The starting design is a nanobody modelled against an Hpt domain-containing protein from Sharpea, where it lies across a mostly helical surface.

Target sequence: MKREDCILHGINYDDGVHRVVDNEELYQHFLKIFPQDPSYYELVNALASKKAEEAFQAAHKLKGVAANLSLDALYKPVCILVEELRRHDLSHIDQSFPPVKKAYVDIVDFITHSS

Starting nanobody: QVQLVESGGGLVQAGGSLRLSCAASGNISGYGAMGWYRQTPGSQRELVATIVALSGSSAGNTNYVDSVKGRFTISGDNAKNTVYLQMSSLKPEDTAVYYCNLLQLDYDPGPTYVYWGQGTQVTVSS

The predicted pose of the binder on its target:
């Protein structure tokens, strides 16, 4: 994956490499396995089942992964969703979840089609 | 604190096999990577193999330096907090001190924790 392409897809590449102690190869490897992280899938299932606490826990994990991998385009909308779910407030999901889905799908599509 | 203990090094003839083990103990949490690095005198440590997990599991994807692909296999045992490096078809150029490494990432934005083992000598004679 090229640094410039990561940036275009909302991945703060330089911050991400710094977080893994300037090990660019390791950062690329973490990005490569991000689509296998179950947190997004767990969030979707919990929201579909209206299980607010499970949804909060899944969203909190996804926020942590996005922060640690510097996935800024995903981190920002997931922060909003996490604070609603912390209150067990499912009344705004139709507005707060679509940006999370879009960012997740865009990043995962980019990663899986890069070599 | 986390401690890493390597074992399994030694002297072996070219074409032979060794299995290195790295047992991690202490407070192991969050997302992480474990791996093997090697170093010869006068050189920097080089990456040999890594295994990464984003959900706190050590059963993740593996990566290898080109010079060991097809000869070395990294694997994990989550129940024992242990990673292994199975080395086959060993060559004299594989002679080095092998170090285990652990990198831990927390769920919240915070410091990255890096741990190293003491190293284990692998010597491949011709």
């Amino acid at each position: 994956m090229k640094r410039e392409d990561c940036i275009l897809h909302g991945i703060n590449y330089d911050d991400g490499v710094h977080r893994v102690v300037d090990n660019e190869e390791l950062y690329q490897h973490f990005l490569k396995i991000f689509p296998q992280d179950p947190s997004y899938y767990e969030l979707v299932n919990a929201l579909a089942s209206k299980k607010a606490e499970e949804a909060f826990q899944a969203a909190h994990k996804l926020k942590g992964v996005a922060a640690n991998l510097s996935l800024d385009a995903l981190y920002k909308p997931v922060c909003i969703l996490v604070e609603e779910l912390r209150r067990h407030d499912l009344s705004h999901i139709d507005q707060s979840f679509p940006p999370v889905k879009k960012a997740y799908v865009d990043i995962v599509d980019f990663i899986t089609h890069s070599s | 604190q986390v401690q890493l203990v390597e074992s399994g090094g030694g002297l072996v003839q070219a074409g032979g096999s060794l299995r290195l083990s790295c047992a991690a103990s202490g407070n192991i949490s969050g997302y992480g990577a474990m791996g093997w690095y090697r170093q010869t005198p006068g050189s920097q440590r080089e990456l040999v193999a890594t295994i990464v997990a984003l959900s706190g599991s050590s059963a993740g994807n593996t990566n290898y330096v080109d010079s060991v692909k097809g000869r070395f296999t990294i694997s994990g045992d989550n129940a024992k907090n242990t990673v292994y490096l199975q080395m086959s078809s060993l060559k004299p150029e594989d002679t080095a001190v092998y170090y285990c490494n652990l990198l831990q990432l927390d769920y919240d934005p915070g410091p990255t924790y890096v741990y190293w083992g003491q190293g284990t000598q692998v010597t491949v004679s011709s």

Residues are numbered sequentially along each chain, not by an antibody scheme. The nanobody's CDR1 and CDR2 cover a hydrophobic patch, with A33, V52 and L54 spread over target L26, F30, I33, F34 and L69. In CDR3, L105 rests on target F30 and N68, while the D106 backbone and T112 hydrogen-bond to target N68 and the R19 backbone, respectively. Framework residues add hydrogen bonds to target N23, E25 and H29. All structures and binding effects described here are inferred by computation, not observed in experiments.

## Round 1: G32K

G32K, in CDR1, outperforms the starting design in silico by a wide margin. Position 32 only grazes target F30 before and after. The gain appears next door, where binder Y31 now packs against target F30 and I33 and hydrogen-bonds to D37, while binder L54 leaves target F30, I33 and L69. Replacing a flexible glycine may favor a loop shape that presents the tyrosine. This becomes the current lead.

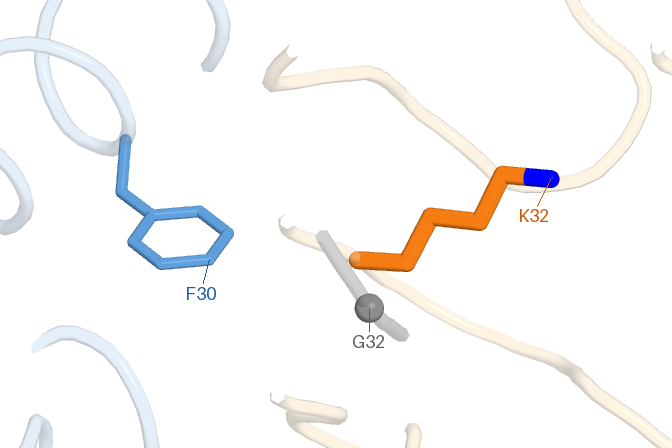
G32K beside target F30, with the old side chain in gray, the new one in orange and target residues in blue. Here and below, any dashes link polar atoms that lie close in one sampled model; only those that persist from model to model count as bonds in the text.

## Round 2: K32N + S57T

K32N + S57T far outperforms the current lead in silico and replaces it. N32 in CDR1 still only brushes target F30, and T57 in CDR2 comes lightly against target Q36 and P38, where serine had no stable contact. Binder V52, L54 and A59 gain packing on target L26, I33 and Q36, respectively, while binder A33 loses F30. CDR2 may be better seated, but neither mutation can be credited alone.

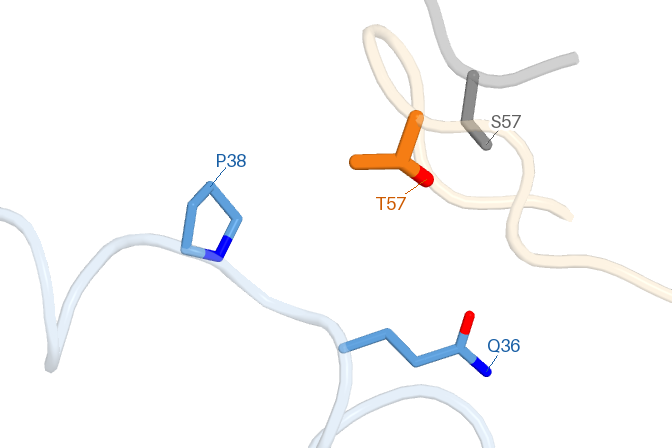
S57T with target Q36 and P38.

## Round 3: L105A + D106N

The CDR3 pair L105A + D106N underperforms badly in silico, and no reliable pose emerges. In the current lead, L105 packs against target F30 and N68, and the D106 backbone bonds to N68. Alanine would shorten that hydrophobic reach, while asparagine removes a charge that may help organize the loop.

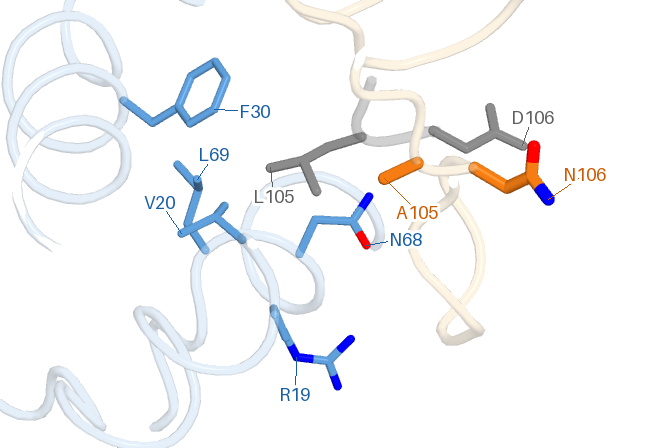
L105A + D106N with target R19, V20, F30, N68 and L69.

## Round 4: Y31N + Y107F

With Y31N + Y107F, the design underperforms sharply in silico and cannot be placed with confidence. The lead's Y31 lies among target F30, I33, F34, V65 and L69 and hydrogen-bonds to D37, a span that asparagine is probably too small and polar to fill. Y107 in CDR3 rests on target V65, and losing its hydroxyl may also matter.

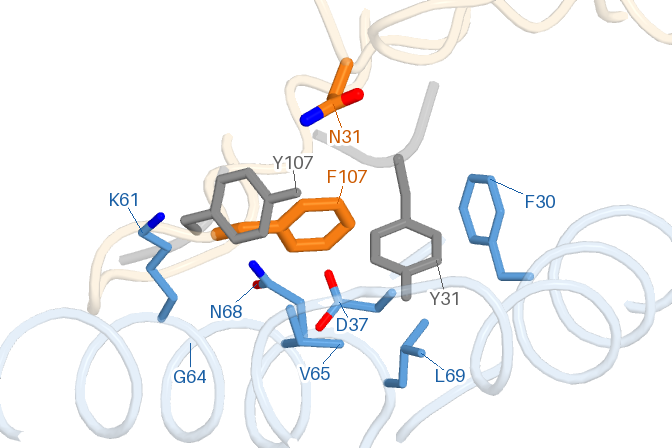
Y31N + Y107F with target F30, D37, K61, G64, V65, N68 and L69.

## Round 5: L105V + Y107L

L105V + Y107L also underperforms heavily in silico, leaving the binding mode uncertain. Both CDR3 positions stay hydrophobic, but valine is shorter than the leucine that reaches target F30, and leucine lacks the flat ring that meets target V65. Shape seems to count as well as hydrophobicity.

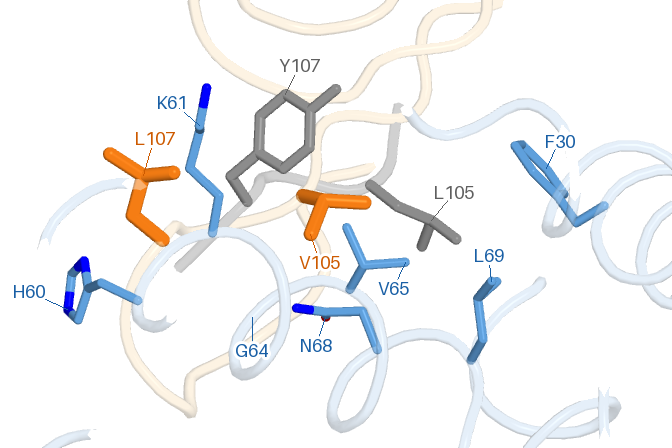
L105V + Y107L with target F30, H60, K61, G64, V65, N68 and L69.

## Round 6: L105Y + T112G

In silico, L105Y + T112G underperforms the current lead by a long way and yields no dependable pose. Tyrosine may crowd the space leucine occupies against target F30 and N68. Glycine removes the CDR3 hydroxyl that bonds to the target R19 backbone, so either change could be responsible.

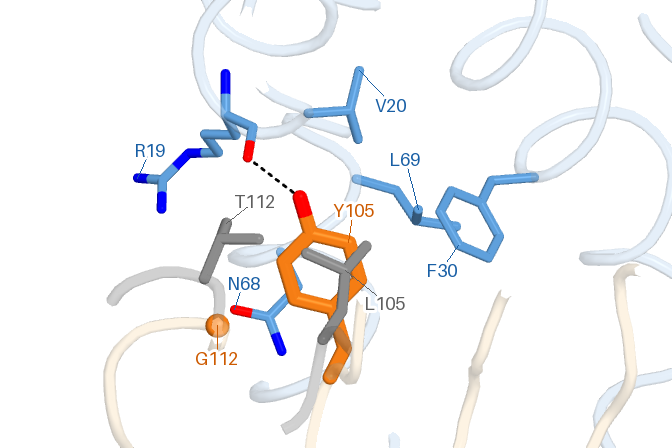
L105Y + T112G with target R19, V20, F30, N68 and L69.

## Round 7: A59V + D108T

A59V + D108T underperforms in silico. In CDR2, the larger valine trades alanine's contact with target Q36 for I33, while binder L54 picks up Q36 and V52 loses target L26. In CDR3, T108 keeps the backbone bond to target N68, and binder G110 adds another. The CDR2 shift or the lost charge may outweigh that gain.

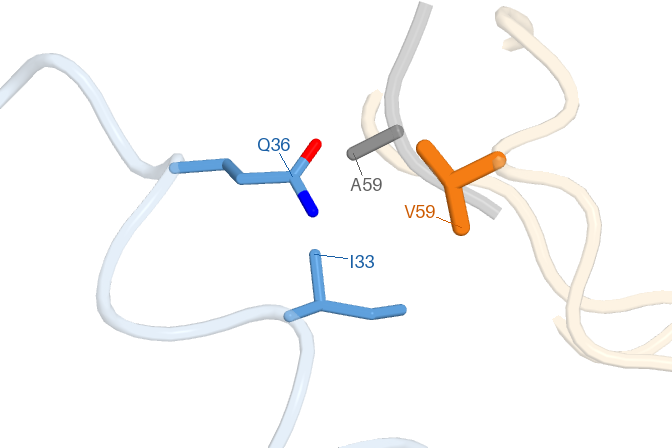
A59V with target I33 and Q36.

## Round 8: G110Q

G110Q performs on a par with the current lead in silico and is not kept. This CDR3 glycine skims target R19 and N68, and glutamine skims only R19. Binder N61 gains a bond to the target H29 backbone, but binder V52 and L103 lose target L26, and L54 loses I33. The new amide finds no partner in this loop shape.

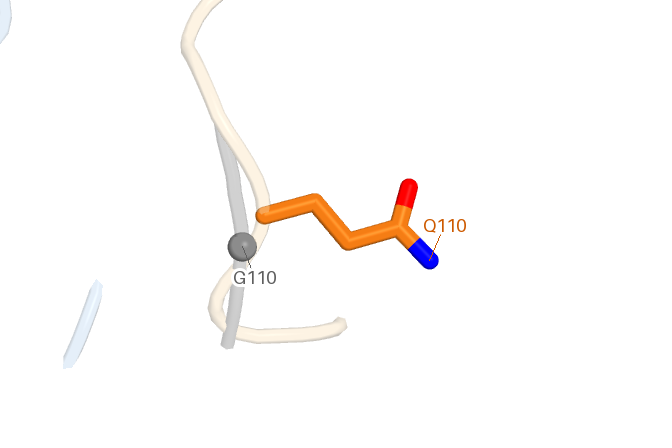
G110Q, with no target residue near enough to be drawn.

## Round 9: P109T

On its own, P109T underperforms severely in silico. The CDR3 proline sits against target G64 and A67, whose small size leaves a shallow surface suited to a compact ring. Threonine only grazes target A67 and Y75. Binder A33 regains target F30, but Y31 loses its bond to target D37, and V52 and A59 lose packing. Proline's rigidity may help position the whole nanobody.

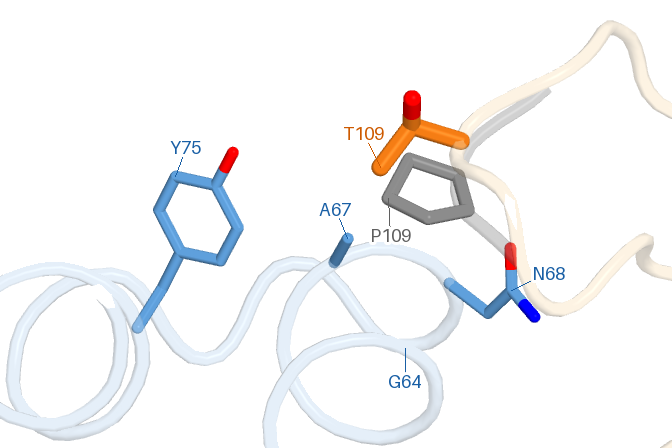
P109T with target G64, A67, N68 and Y75.

## Round 10: A33H + Y107F

A33H + Y107F markedly underperforms in silico, with no trustworthy pose. Binder A33 in CDR1 fits against target L26, where a bulky, polar histidine may not. Y107F again alters the ring that meets target V65, but it is paired in both of its appearances, so its own cost is unknown.

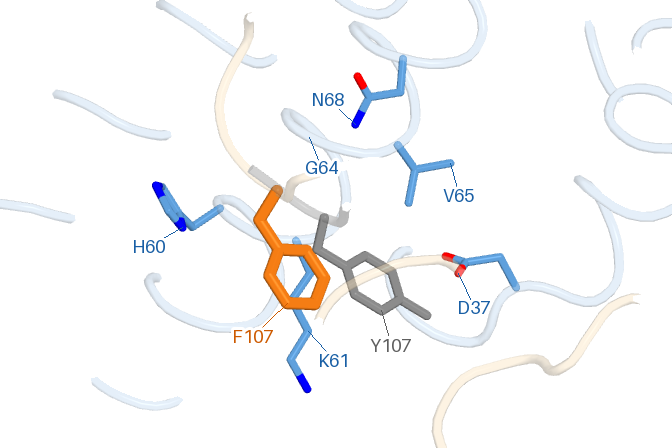
Y107F with target D37, H60, K61, G64, V65 and N68.

## Round 11: P109T + G110M

The neighboring mutations P109T + G110M underperform by a large margin in silico. Position 109 gives up target G64 and A67 for a faint contact with N68. M110 gains a backbone bond to target R19, but binder V52 and L54 lose target L26 and I33. Methionine evidently does not make up for the missing proline.

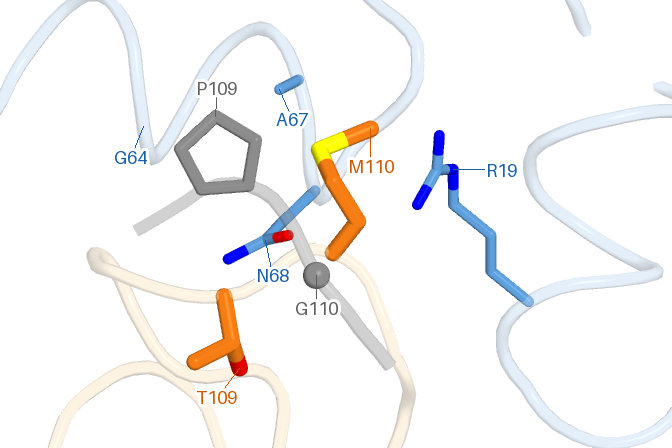
P109T + G110M with target R19, G64, A67 and N68.

## Round 12: Y31S + A33L

Y31S + A33L, both in CDR1, greatly underperforms in silico, and its placement is unresolved. Serine keeps a hydroxyl but probably cannot cover the patch around target F30 or reach D37. Leucine adds bulk where alanine already meets target L26.

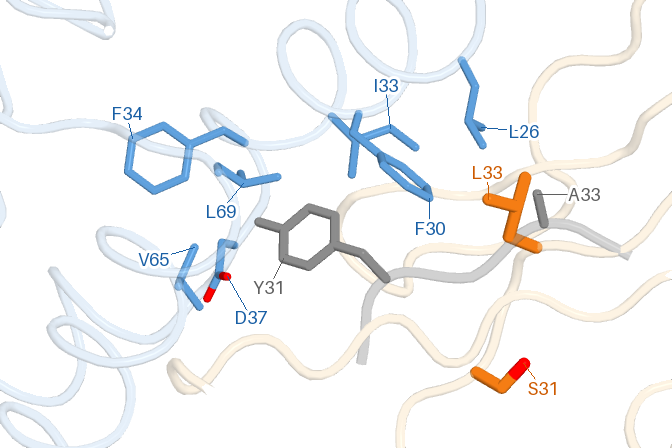
Y31S + A33L laid onto the earlier design's pose, with target L26, F30, I33, F34, D37, V65 and L69.

## Round 13: Y31M + N32R

Y31M + N32R underperforms the current lead in silico. Methionine holds target F30 and L69 and adds N68, but loses I33, F34, V65 and the bond to D37. R32, like asparagine, only brushes target F30. Binder L54 shifts from target D37 to F30 and F34, while V52 and A59 lose packing. A flexible hydrophobic chain seems only a partial substitute for tyrosine.

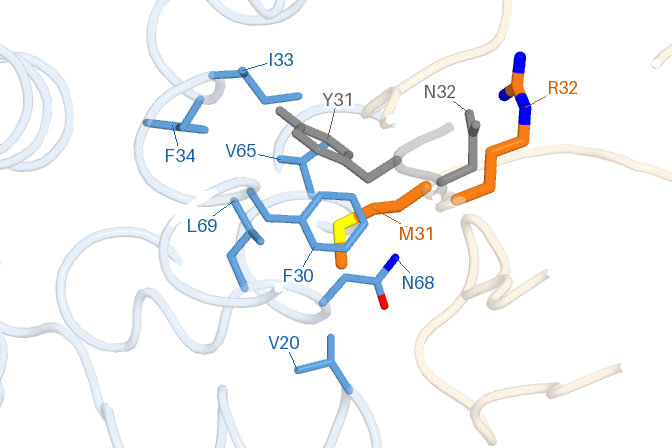
Y31M + N32R with target V20, F30, I33, F34, V65, N68 and L69.

## Round 14: L105Y + Y107M

L105Y + Y107M underperforms drastically in silico and gives no convincing pose. It puts a ring where leucine meets target F30 and N68, and removes the ring resting on target V65. Smaller and larger replacements at 105 both accompany steep losses, which suggests a close fit, though each comes with a second mutation.

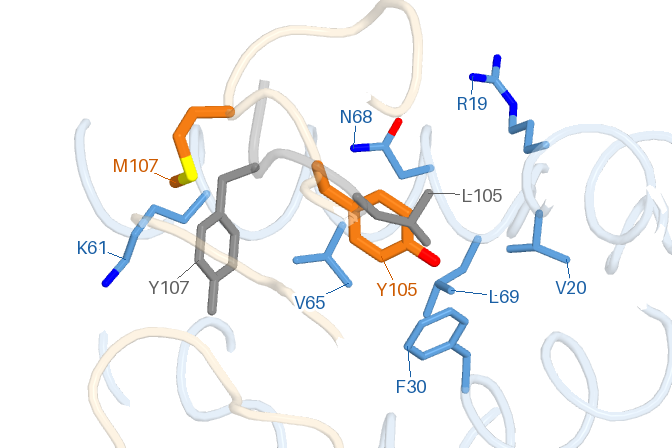
L105Y + Y107M with target R19, V20, F30, K61, V65, N68 and L69.

## Round 15: D108M + G110Q

Together, D108M + G110Q underperform in silico. M108 loses aspartate's backbone bond to target N68 and only skirts R19 and N68, Q110 grazes target R19, and binder P109 slips off target A67. Since G110Q alone is neutral, D108M is the likelier cause, perhaps by reshaping CDR3.

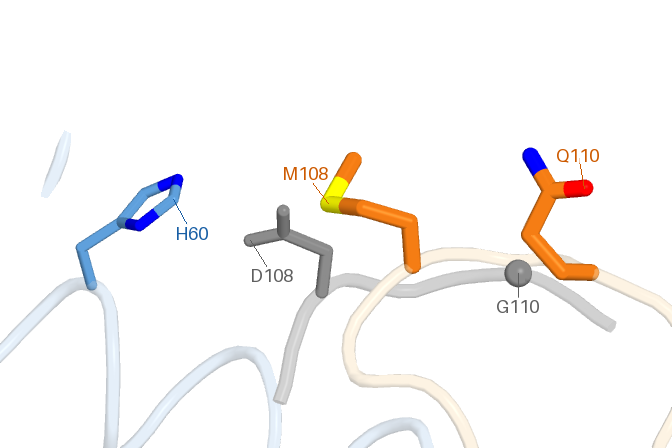
D108M + G110Q with target H60.

## Round 16: D106W

The single mutation D106W underperforms steeply in silico, although its backbone bond to target N68 survives. Binder V52, L54 and N61 lose interactions with target L26, I33 and H29, while N63 gains a bond to target E25. The local contacts do not explain the drop, but the bulky ring may disturb how CDR3 seats the nanobody.

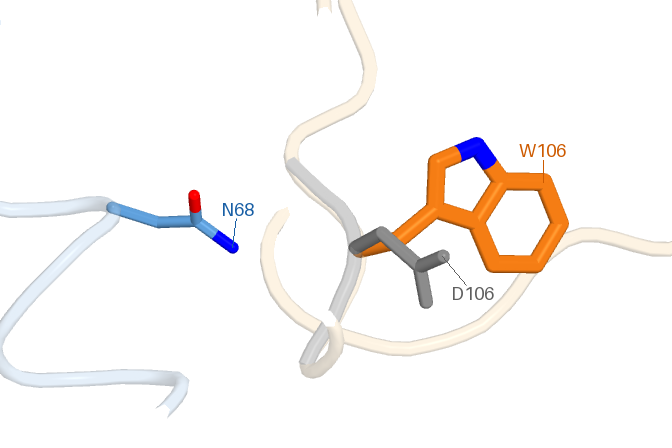
D106W with target N68.

## Round 17: G110Q + P111G

G110Q + P111G outperforms the current lead in silico and is kept. Where glycine made only glancing contact, Q110 packs against target A67 and N68 and hydrogen-bonds to N68. Position 111 goes from no stable contact to brushing N68. Binder L105 gains a backbone bond to N68, Y107 reaches target G64 and D108 meets H60, though P109 loses A67. As G110Q alone is neutral, the flexibility of G111 plausibly lets the glutamine reach the target.

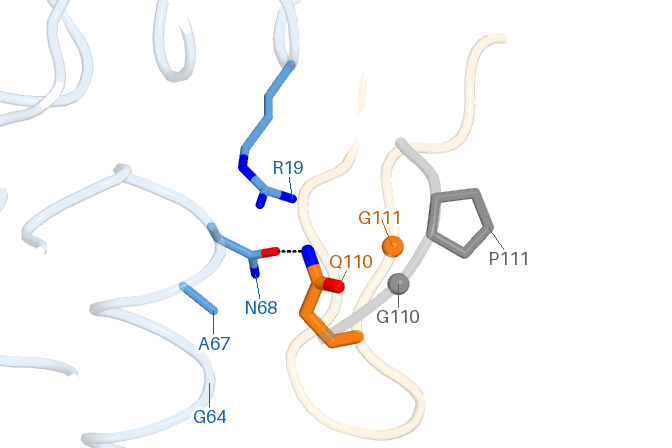
G110Q + P111G with target R19, G64, A67 and N68.

## What the target favors

The best design overall carries G32N + S57T + G110Q + P111G. It far outperforms the starting design in silico, and its interface is predicted with confidence.

Final nanobody: QVQLVESGGGLVQAGGSLRLSCAASGNISGYNAMGWYRQTPGSQRELVATIVALSGTSAGNTNYVDSVKGRFTISGDNAKNTVYLQMSSLKPEDTAVYYCNLLQLDYDPQGTYVYWGQGTQVTVSS

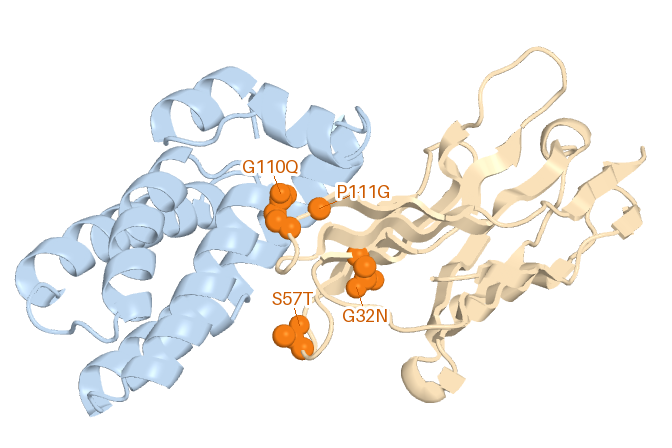
The whole final complex, with the target in pale blue, the binder in pale orange and side chains that differ from the start as orange spheres.

The predictions favor covering the hydrophobic patch around target F30. Tyrosine suits binder position 31, its ring meeting target F30, I33, V65 and L69 and its hydroxyl reaching D37. Binder V52, L54, L103 and L105 extend that cover with medium aliphatic side chains, while alanines at 33 and 59 fit against target L26 and Q36. Binder position 32 seems to matter more for loop shape than for contact.

At the edges, the models favor polar partners. Target N68 bonds with binder Q110 and the backbones of L105 and D106. Binder T112 holds the target R19 backbone, and framework Y37, N61 and N63 engage target N23 and H29. CDR3 appears to do best with tyrosine at 107, aspartates at 106 and 108, proline at 109 and glycine at 111 beside Q110.

The clearest predicted liabilities are tryptophan at binder position 106 and threonine in place of P109. Paired mutations also argue, less directly, against replacing Y31 or Y107, resizing L105, enlarging binder A33 or giving up D108.